The target is a PTS sugar transporter from Bacillota.

Target sequence: MNDLITKEMILLDLDVNTKGEVIEKLAQVLQVHDRLHDFGGFIDQVHKREETFPTSLGYNFAIPHGKCNAVKTAALAFARLNKEVQWSDEEKAKYVFLIAVSEQEAGDTHLKILAQLSRSIMREEFREKLEASTSVHDIINLLSFQTQ

Starting minibinder sequence: MSLREQSKELLKQVKSGKVSAKKGIKKQKKYMKEAGFSDSQIDEMLKGVDLNKDNPAQLVVLQVMIIYFLDNQ

Backbone model:
């Protein structure tokens, strides 16, 4: 059974200073949990995507992502940072969702994941619960993408 | 001008306040249609956007999904 996000893919109060460190830490979690064939290749693709159009959404949220052969199994990882980090020239991020999808994934599945996640992020109640959460268990309960 | 370039310019106009976010969403949909997106593709991408909220984040959400689609064709 392929769960997009498990409790092991959630990092609370992560202490990092840069966008690159955030992406690396989240990708390390995916690698440790057997979601990647090629750790470095995935990170390169995520950075190339960010260079095209940074994924900062406002509200201190970012959704870096990669669809490439370096991904073994689709996955979503989440970090809440201790402090904001610069994400683009004009935006910072404190809440980061890393989305990994293999080239083999079904056509519009990624778009559905992105749309559903973005809709949740735009809700003030969702953002407040993410900020207030004290445990990984609370975050998993808040993130119910498994049925979509 | 490409859809990517149109999108970047439109976001600048919305963030500066020259164009409202709601008007920005409307313009973005027009650009998508001109670039060959079907109505069903546009409707699917709009599911991530709260059309009742008039702030730039709504356009950013839509544009992130557009760029994702273009990069993964």
């Amino acid at each position: 059974m392929n769960d997009l996000i498990t409790k092991e893919m959630i990092l609370l109060d992560l202490d990092v200073n840069t966008k690159g460190e955030v992406i690396e830490k989240l990708a390390q979690v995916l690698q440790v949990h057997d979601r990647l064939h090629d750790f470095g290749g995935f990170i390169d693709q995520v950075h190339k995507r960010e260079e095209t159009f940074p994924t900062s959404l406002g509200y201190n949220f970012a959704i870096p992502h990669g669809k490439c052969n370096a991904v073994k199994t689709a996955a979503l990882a989440f970090a809440r940072l201790n402090k904001e980090v610069q994400w683009s020239d004009e935006e910072k991020a404190k809440y980061v969702f890393l989305i990994a999808v293999s080239e083999q994934e079904a056509g519009d599945t990624h778009l559905k994941i992105l749309a559903q996640l973005s809709r949740s992020i735009m809700r003030e109640e969702f953002r407040e619960k993410l900020e207030a959460s004290t445990s990984v268990h609370d975050i998993i309960n808040l993130l119910s993408f498994q049925t979509q | 001008m490409s859809l990517r370039e149109q999108s970047k310019e439109l976001l600048k106009q919305v963030k500066s306040g020259k164009v409202s976010a709601k008007k920005g969403i409307k313009k973005q949909k027009k650009y998508m249609k001109e670039a060959g997106f079907s109505d069903s593709q546009i409707d699917e991408m709009l599911k991530g956007v709260d059309l009742n909220k008039d702030n730039p984040a709504q356009l950013v959400v839509l544009q992130v999904m557009i760029i994702y689609f273009l990069d993964n064709q």

All structures here are modeled, and every effect on binding is a prediction drawn from them rather than a measurement.

With K47R, the binder likely ranks alongside the starting design, the first incumbent. Lys47, in a binder loop, has a backbone hydrogen bond with target Arg119, and Arg47 keeps it. The substitution preserves both the contact and the positive charge.

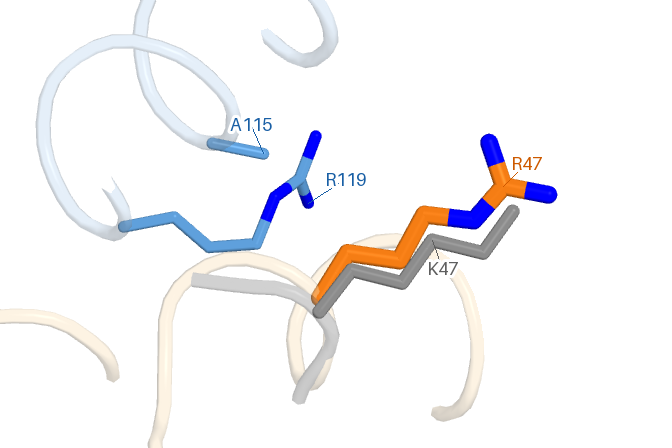
K47R near target Ala115 and Arg119, with the old side chain gray, the new one orange and target residues blue. Dashes in these pictures mark polar contacts in a single prediction; the text goes by what most predictions agree on, which may be fewer bonds.

The L11Y mutant should bind about as avidly as the incumbent. Leu11 in binder helix 1 only grazes target Phe53, whereas tyrosine rests against that ring and hydrogen-bonds to target Glu91. These gains may be offset elsewhere, since binder Met45, Lys47 and Lys53 lose contacts with target Leu111, Arg119 and Met122, respectively.

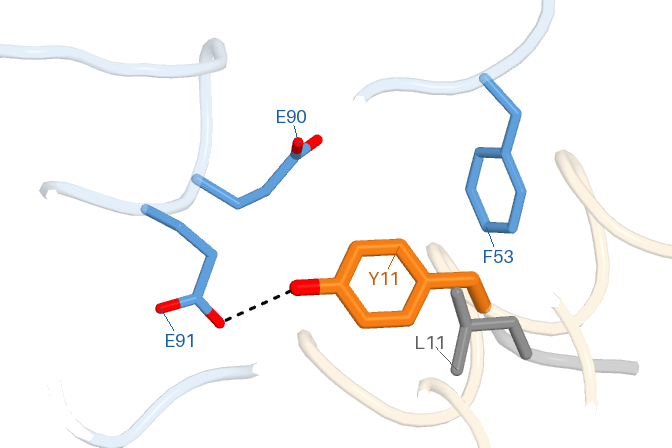
L11Y with target Phe53, Glu90 and Glu91.

For M65L, predicted binding is much like the incumbent's. Met65 in binder helix 4 lies against target Leu111, Leu114 and Ala115, and the shorter leucine retains the latter two. Binder Tyr68 also loses its hydrogen bond to target His110, at no evident cost.

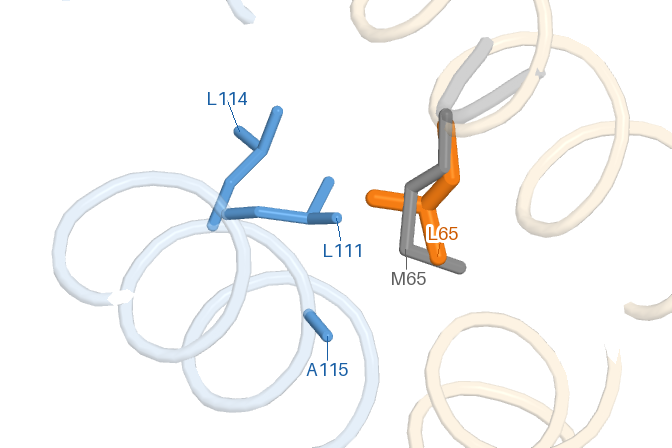
M65L with target Leu111, Leu114 and Ala115.

With K53Q, the binder likely ranks above the incumbent, and it takes that place. Lys53, in a binder loop, hydrogen-bonds to the backbone of target Met122 but brings its positive charge close to target Arg127. Neutral glutamine keeps the bond, so relief of repulsion in this pose is a plausible source of the gain.

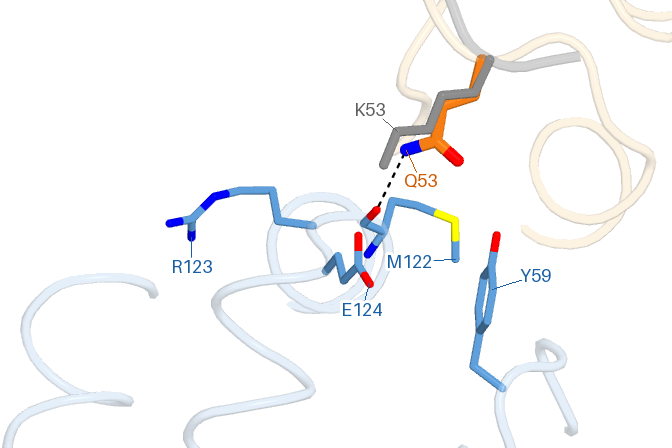
K53Q with target Tyr59, Met122, Arg123 and Glu124.

The mutant adding V61P should bind far more avidly, making K53Q/V61P the incumbent. Val61 in binder helix 4 contacts target Leu57, Ser118 and Met122; proline keeps only Met122, and the binder repositions. In binder helix 3, Gln41 now meets target Leu111, and Glu44 leaves target Lys112 and gains a backbone hydrogen bond with target Arg119. Binder Lys15 switches its salt bridge from target Glu90 to Glu91, while binder Gln53 loses its bond to Met122. Proline restricts the backbone, and the benefit probably comes from the rearranged interface, given that its own contacts shrink.

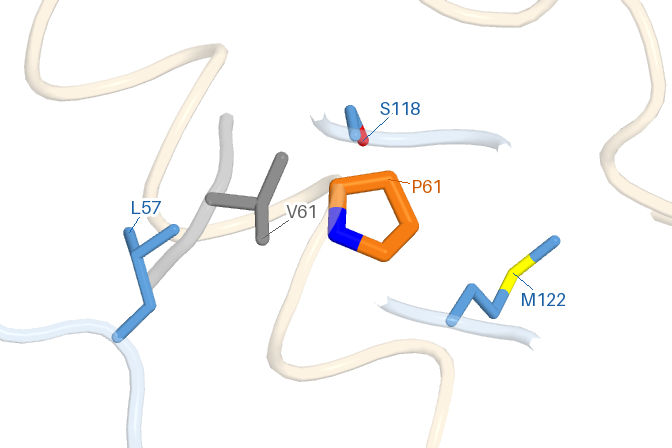
V61P with target Leu57, Ser118 and Met122.

For K15R, the prediction is looser binding than the incumbent's. Arginine at this helix 1 position keeps the salt bridge to target Glu91, adds a hydrogen bond to the backbone of target Leu57 and leans on target Tyr59. Binder Ala57 also reaches Tyr59, but binder Ile67 comes away from target Phe53. That lost hydrophobic contact may outweigh the additions, although the cause is uncertain.

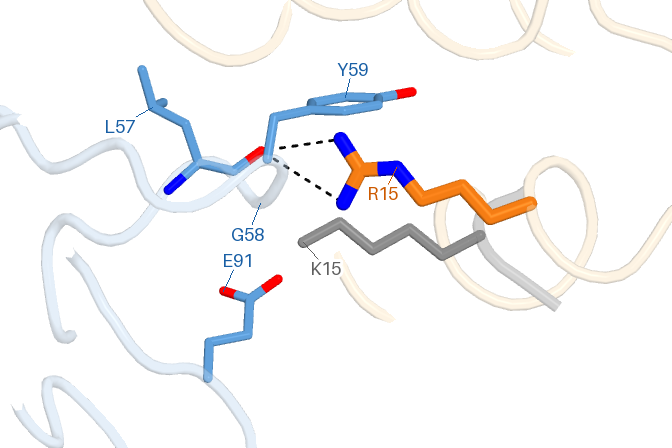
K15R with target Leu57, Gly58, Tyr59 and Glu91, the old binder superposed on the new pose.

With K23E, the binder likely ranks level with the incumbent. Neither side chain at this helix 2 position engages the target consistently. Binder Lys47 no longer sits close to the like charge of target Arg119, but no advantage follows.

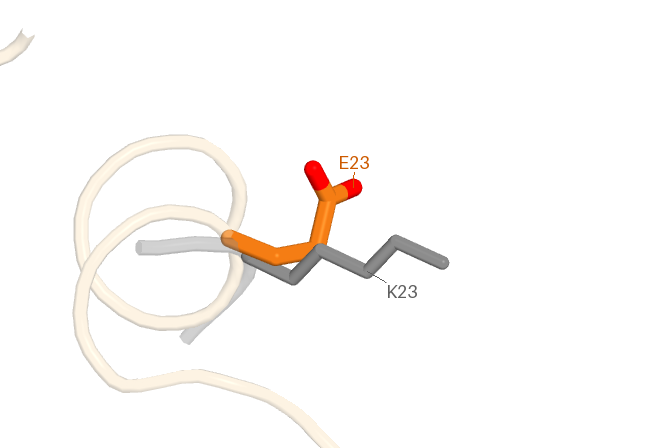
K23E, with no target residue near enough to draw.

The L11G mutant should bind about as avidly as the incumbent. In the current pose, binder Leu11 rests on target Phe53, a contact glycine cannot supply. Binder Gln63 also loses its hydrogen bond to target Leu57, while binder Lys15 and Val60 gain packing against target Glu91 and Met122, respectively. The leucine appears dispensable.

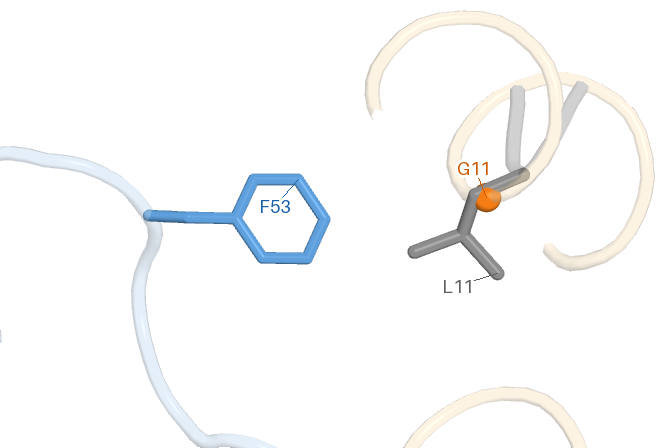
L11G with target Phe53.

For V60Y, modeled binding is far looser than the incumbent's. Val60 in binder helix 4 sits among target Tyr59, Ser118 and Ile121. Tyrosine gives up Ser118 and extends to target Leu57 and Met122. Despite its wider reach, the aromatic ring is probably too bulky for a site that accommodates compact valine.

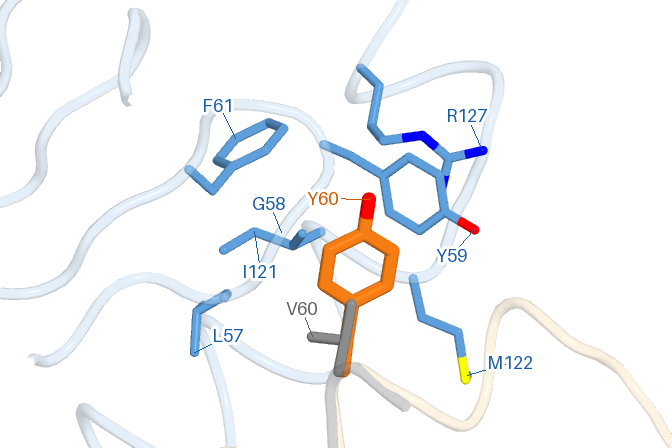
V60Y with surrounding target residues, including Leu57, Tyr59, Ile121 and Met122.

With Q63I, the binder likely ranks alongside the incumbent. Gln63 in binder helix 4 lies against target Leu57 and hydrogen-bonds to its backbone. Isoleucine preserves only the packing, and binder Asp71 gains contact with target His110. The hydrogen bond therefore seems unnecessary.

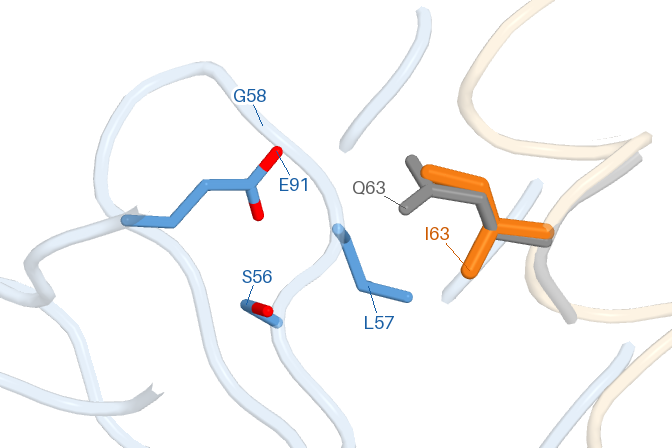
Q63I with target Ser56, Leu57, Gly58 and Glu91.

The N72L mutant should bind far less avidly than the incumbent. Asn72, at the end of binder helix 4, hydrogen-bonds to target Lys67, whereas leucine finds no lasting partner. Distant contacts change too: binder Leu11 leaves target Phe53, and the salt bridges from binder Lys15 to target Glu91 and from binder Glu44 to target Arg119 break. New contacts from binder Arg4, Lys8 and Glu44 to target Phe53, Glu90 and Lys112, respectively, apparently fail to compensate. A hydrophobic side chain may suit this polar edge poorly and unsettle the wider interface.

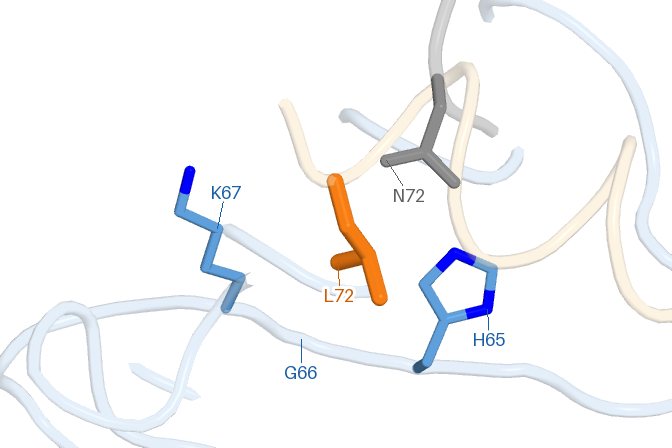
N72L with target His65, Gly66 and Lys67, the old binder superposed on the new pose.

For the reversion Q53K, predicted binding is essentially the incumbent's. Neither glutamine nor lysine at this loop position now holds a target contact. The earlier benefit of glutamine thus seems tied to the pose before V61P, in which lysine approached target Arg127. The incumbent retains Gln53.

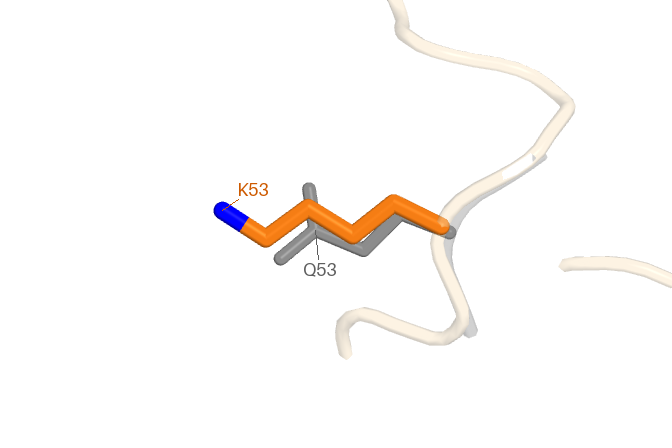
Q53K, with no target residue within drawing range.

With V60L, the binder likely ranks far below the incumbent. Leucine keeps target Tyr59 and Ile121 but, like tyrosine, loses Ser118 and gains Met122. Binder Arg4 replaces Lys8 and Leu11 against target Phe53, and binder Glu44 loses its backbone hydrogen bond with target Arg119. Meanwhile, binder Lys8 pairs with target Glu90 and binder Met45 reaches target Leu114. Both larger replacements suggest that position 60 has little room beyond valine.

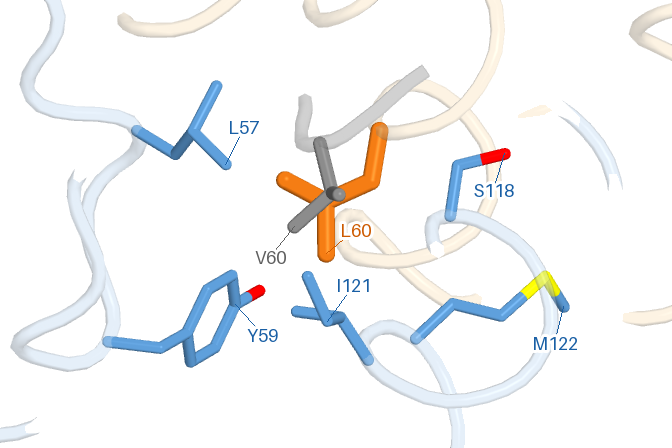
V60L with target Leu57, Tyr59, Ser118, Ile121 and Met122.

The I66M mutant should bind about as avidly as the incumbent. Either hydrophobic side chain at this helix 4 position contacts target Phe53. Neighboring binder Ile67 loses that ring without a net penalty, which suggests that the same loss does not fully explain K15R.

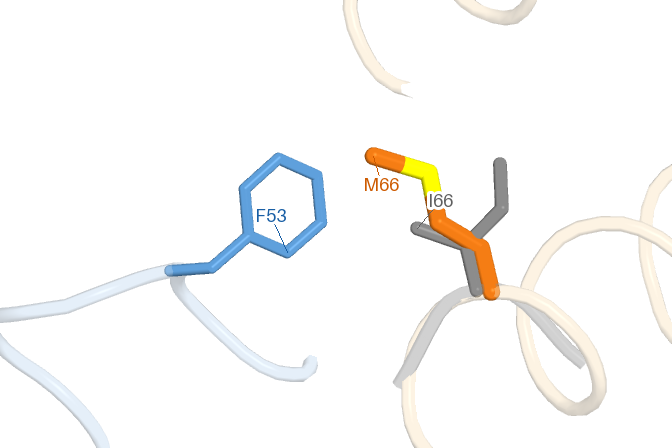
I66M with target Phe53.

For Y68N, computed binding stays close to the incumbent's. Tyr68 in binder helix 4 covers target Leu111 and Leu114, while the smaller asparagine reaches only Leu114. Binder Val60 gains contact with target Met122. The aromatic ring does not appear to be required.

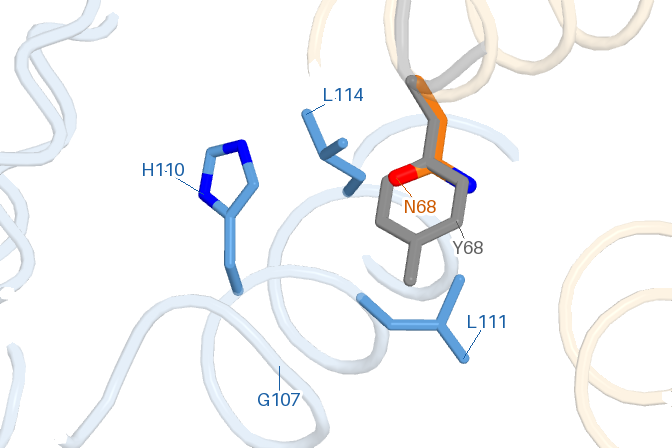
Y68N with target Gly107, His110, Leu111 and Leu114.

With N72K, the binder likely ranks level with the incumbent. Lysine gives up the hydrogen bond to target Lys67 and merely brushes target Ala106 and Gly107. Loss of that bond alone is therefore unlikely to explain N72L, and keeping this helix end polar may matter more.

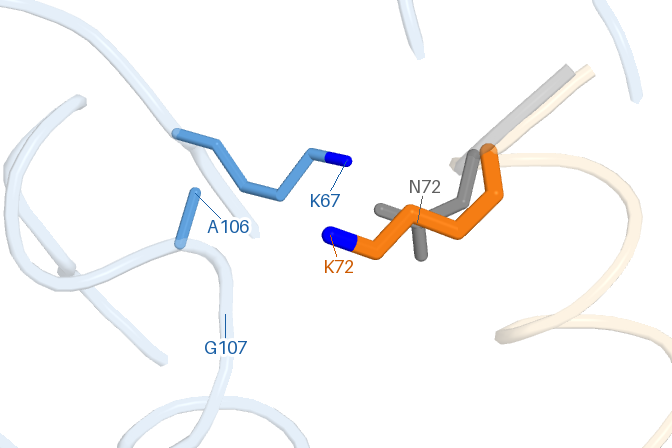
N72K with target Lys67, Ala106 and Gly107.

The P61G mutant should bind far less avidly than the incumbent. Glycine loses proline's contact with target Met122 and only skims target Leu57 and Ser118. The binder moves again: its Gln41 leaves target Leu111, and its Glu44 loses both the hydrogen bond and the salt bridge with target Arg119. Binder Gly48 gains a backbone hydrogen bond with target Ser118, and earlier pairings return, binder Lys15 with target Glu90 and binder Gln53 with target Met122. Flexible glycine apparently cannot sustain the arrangement that proline favors.

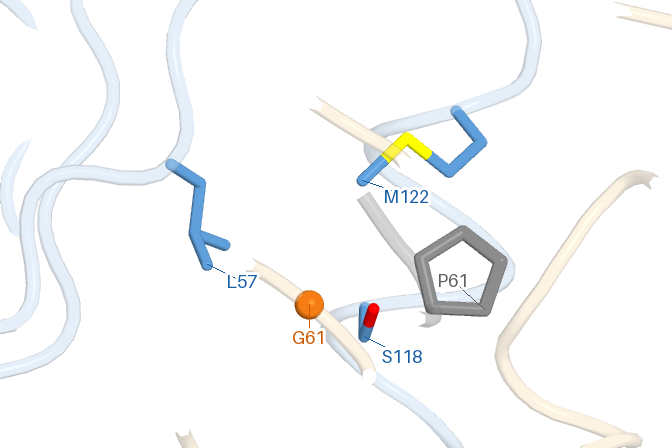
P61G with target Leu57, Ser118 and Met122.

The best design overall is K53Q/V61P, which is predicted to bind far better than the start and has a confidently modeled interface.

Final sequence: MSLREQSKELLKQVKSGKVSAKKGIKKQKKYMKEAGFSDSQIDEMLKGVDLNQDNPAQLVPLQVMIIYFLDNQ

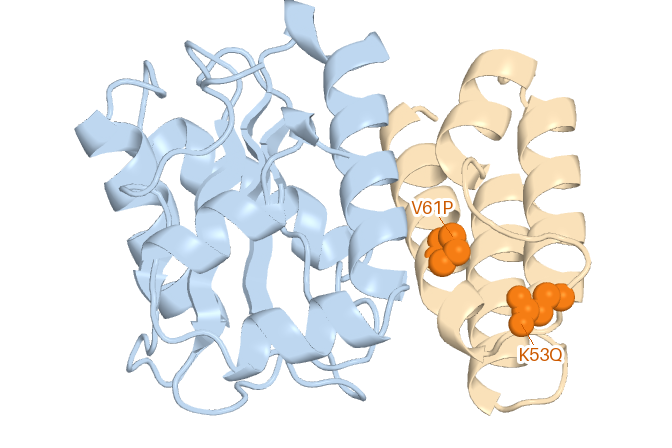
The final complex, with the target pale blue, the binder pale orange and the substituted binder side chains Gln53 and Pro61 as orange spheres.

The predictions favor a binder whose helix 4 presents a largely hydrophobic face to this target. The clearest preferences are for rigid proline at binder position 61, against target Met122, and compact valine at 60, among target Tyr59, Ser118 and Ile121. Binder Val64 and Ile67 extend that face toward target Leu57, Leu114 and Phe53. Around it, binder Lys15, Glu44 and Asp71 form salt bridges with target Glu91, Arg119 and Arg49, respectively. The roles of positions 44, 64, 67 and 71 rest on modeled contacts alone, since no mutant varies them.

The predictions also favor a polar residue at binder position 72, lysine over arginine at 15, and neutral glutamine at 53 when that loop lies near target Arg127. Binder positions 11, 23, 47, 63, 65, 66 and 68 tolerate the substitutions tried. The changes to avoid are larger side chains at 60, glycine or valine at 61, and leucine at 72, even where they add contacts.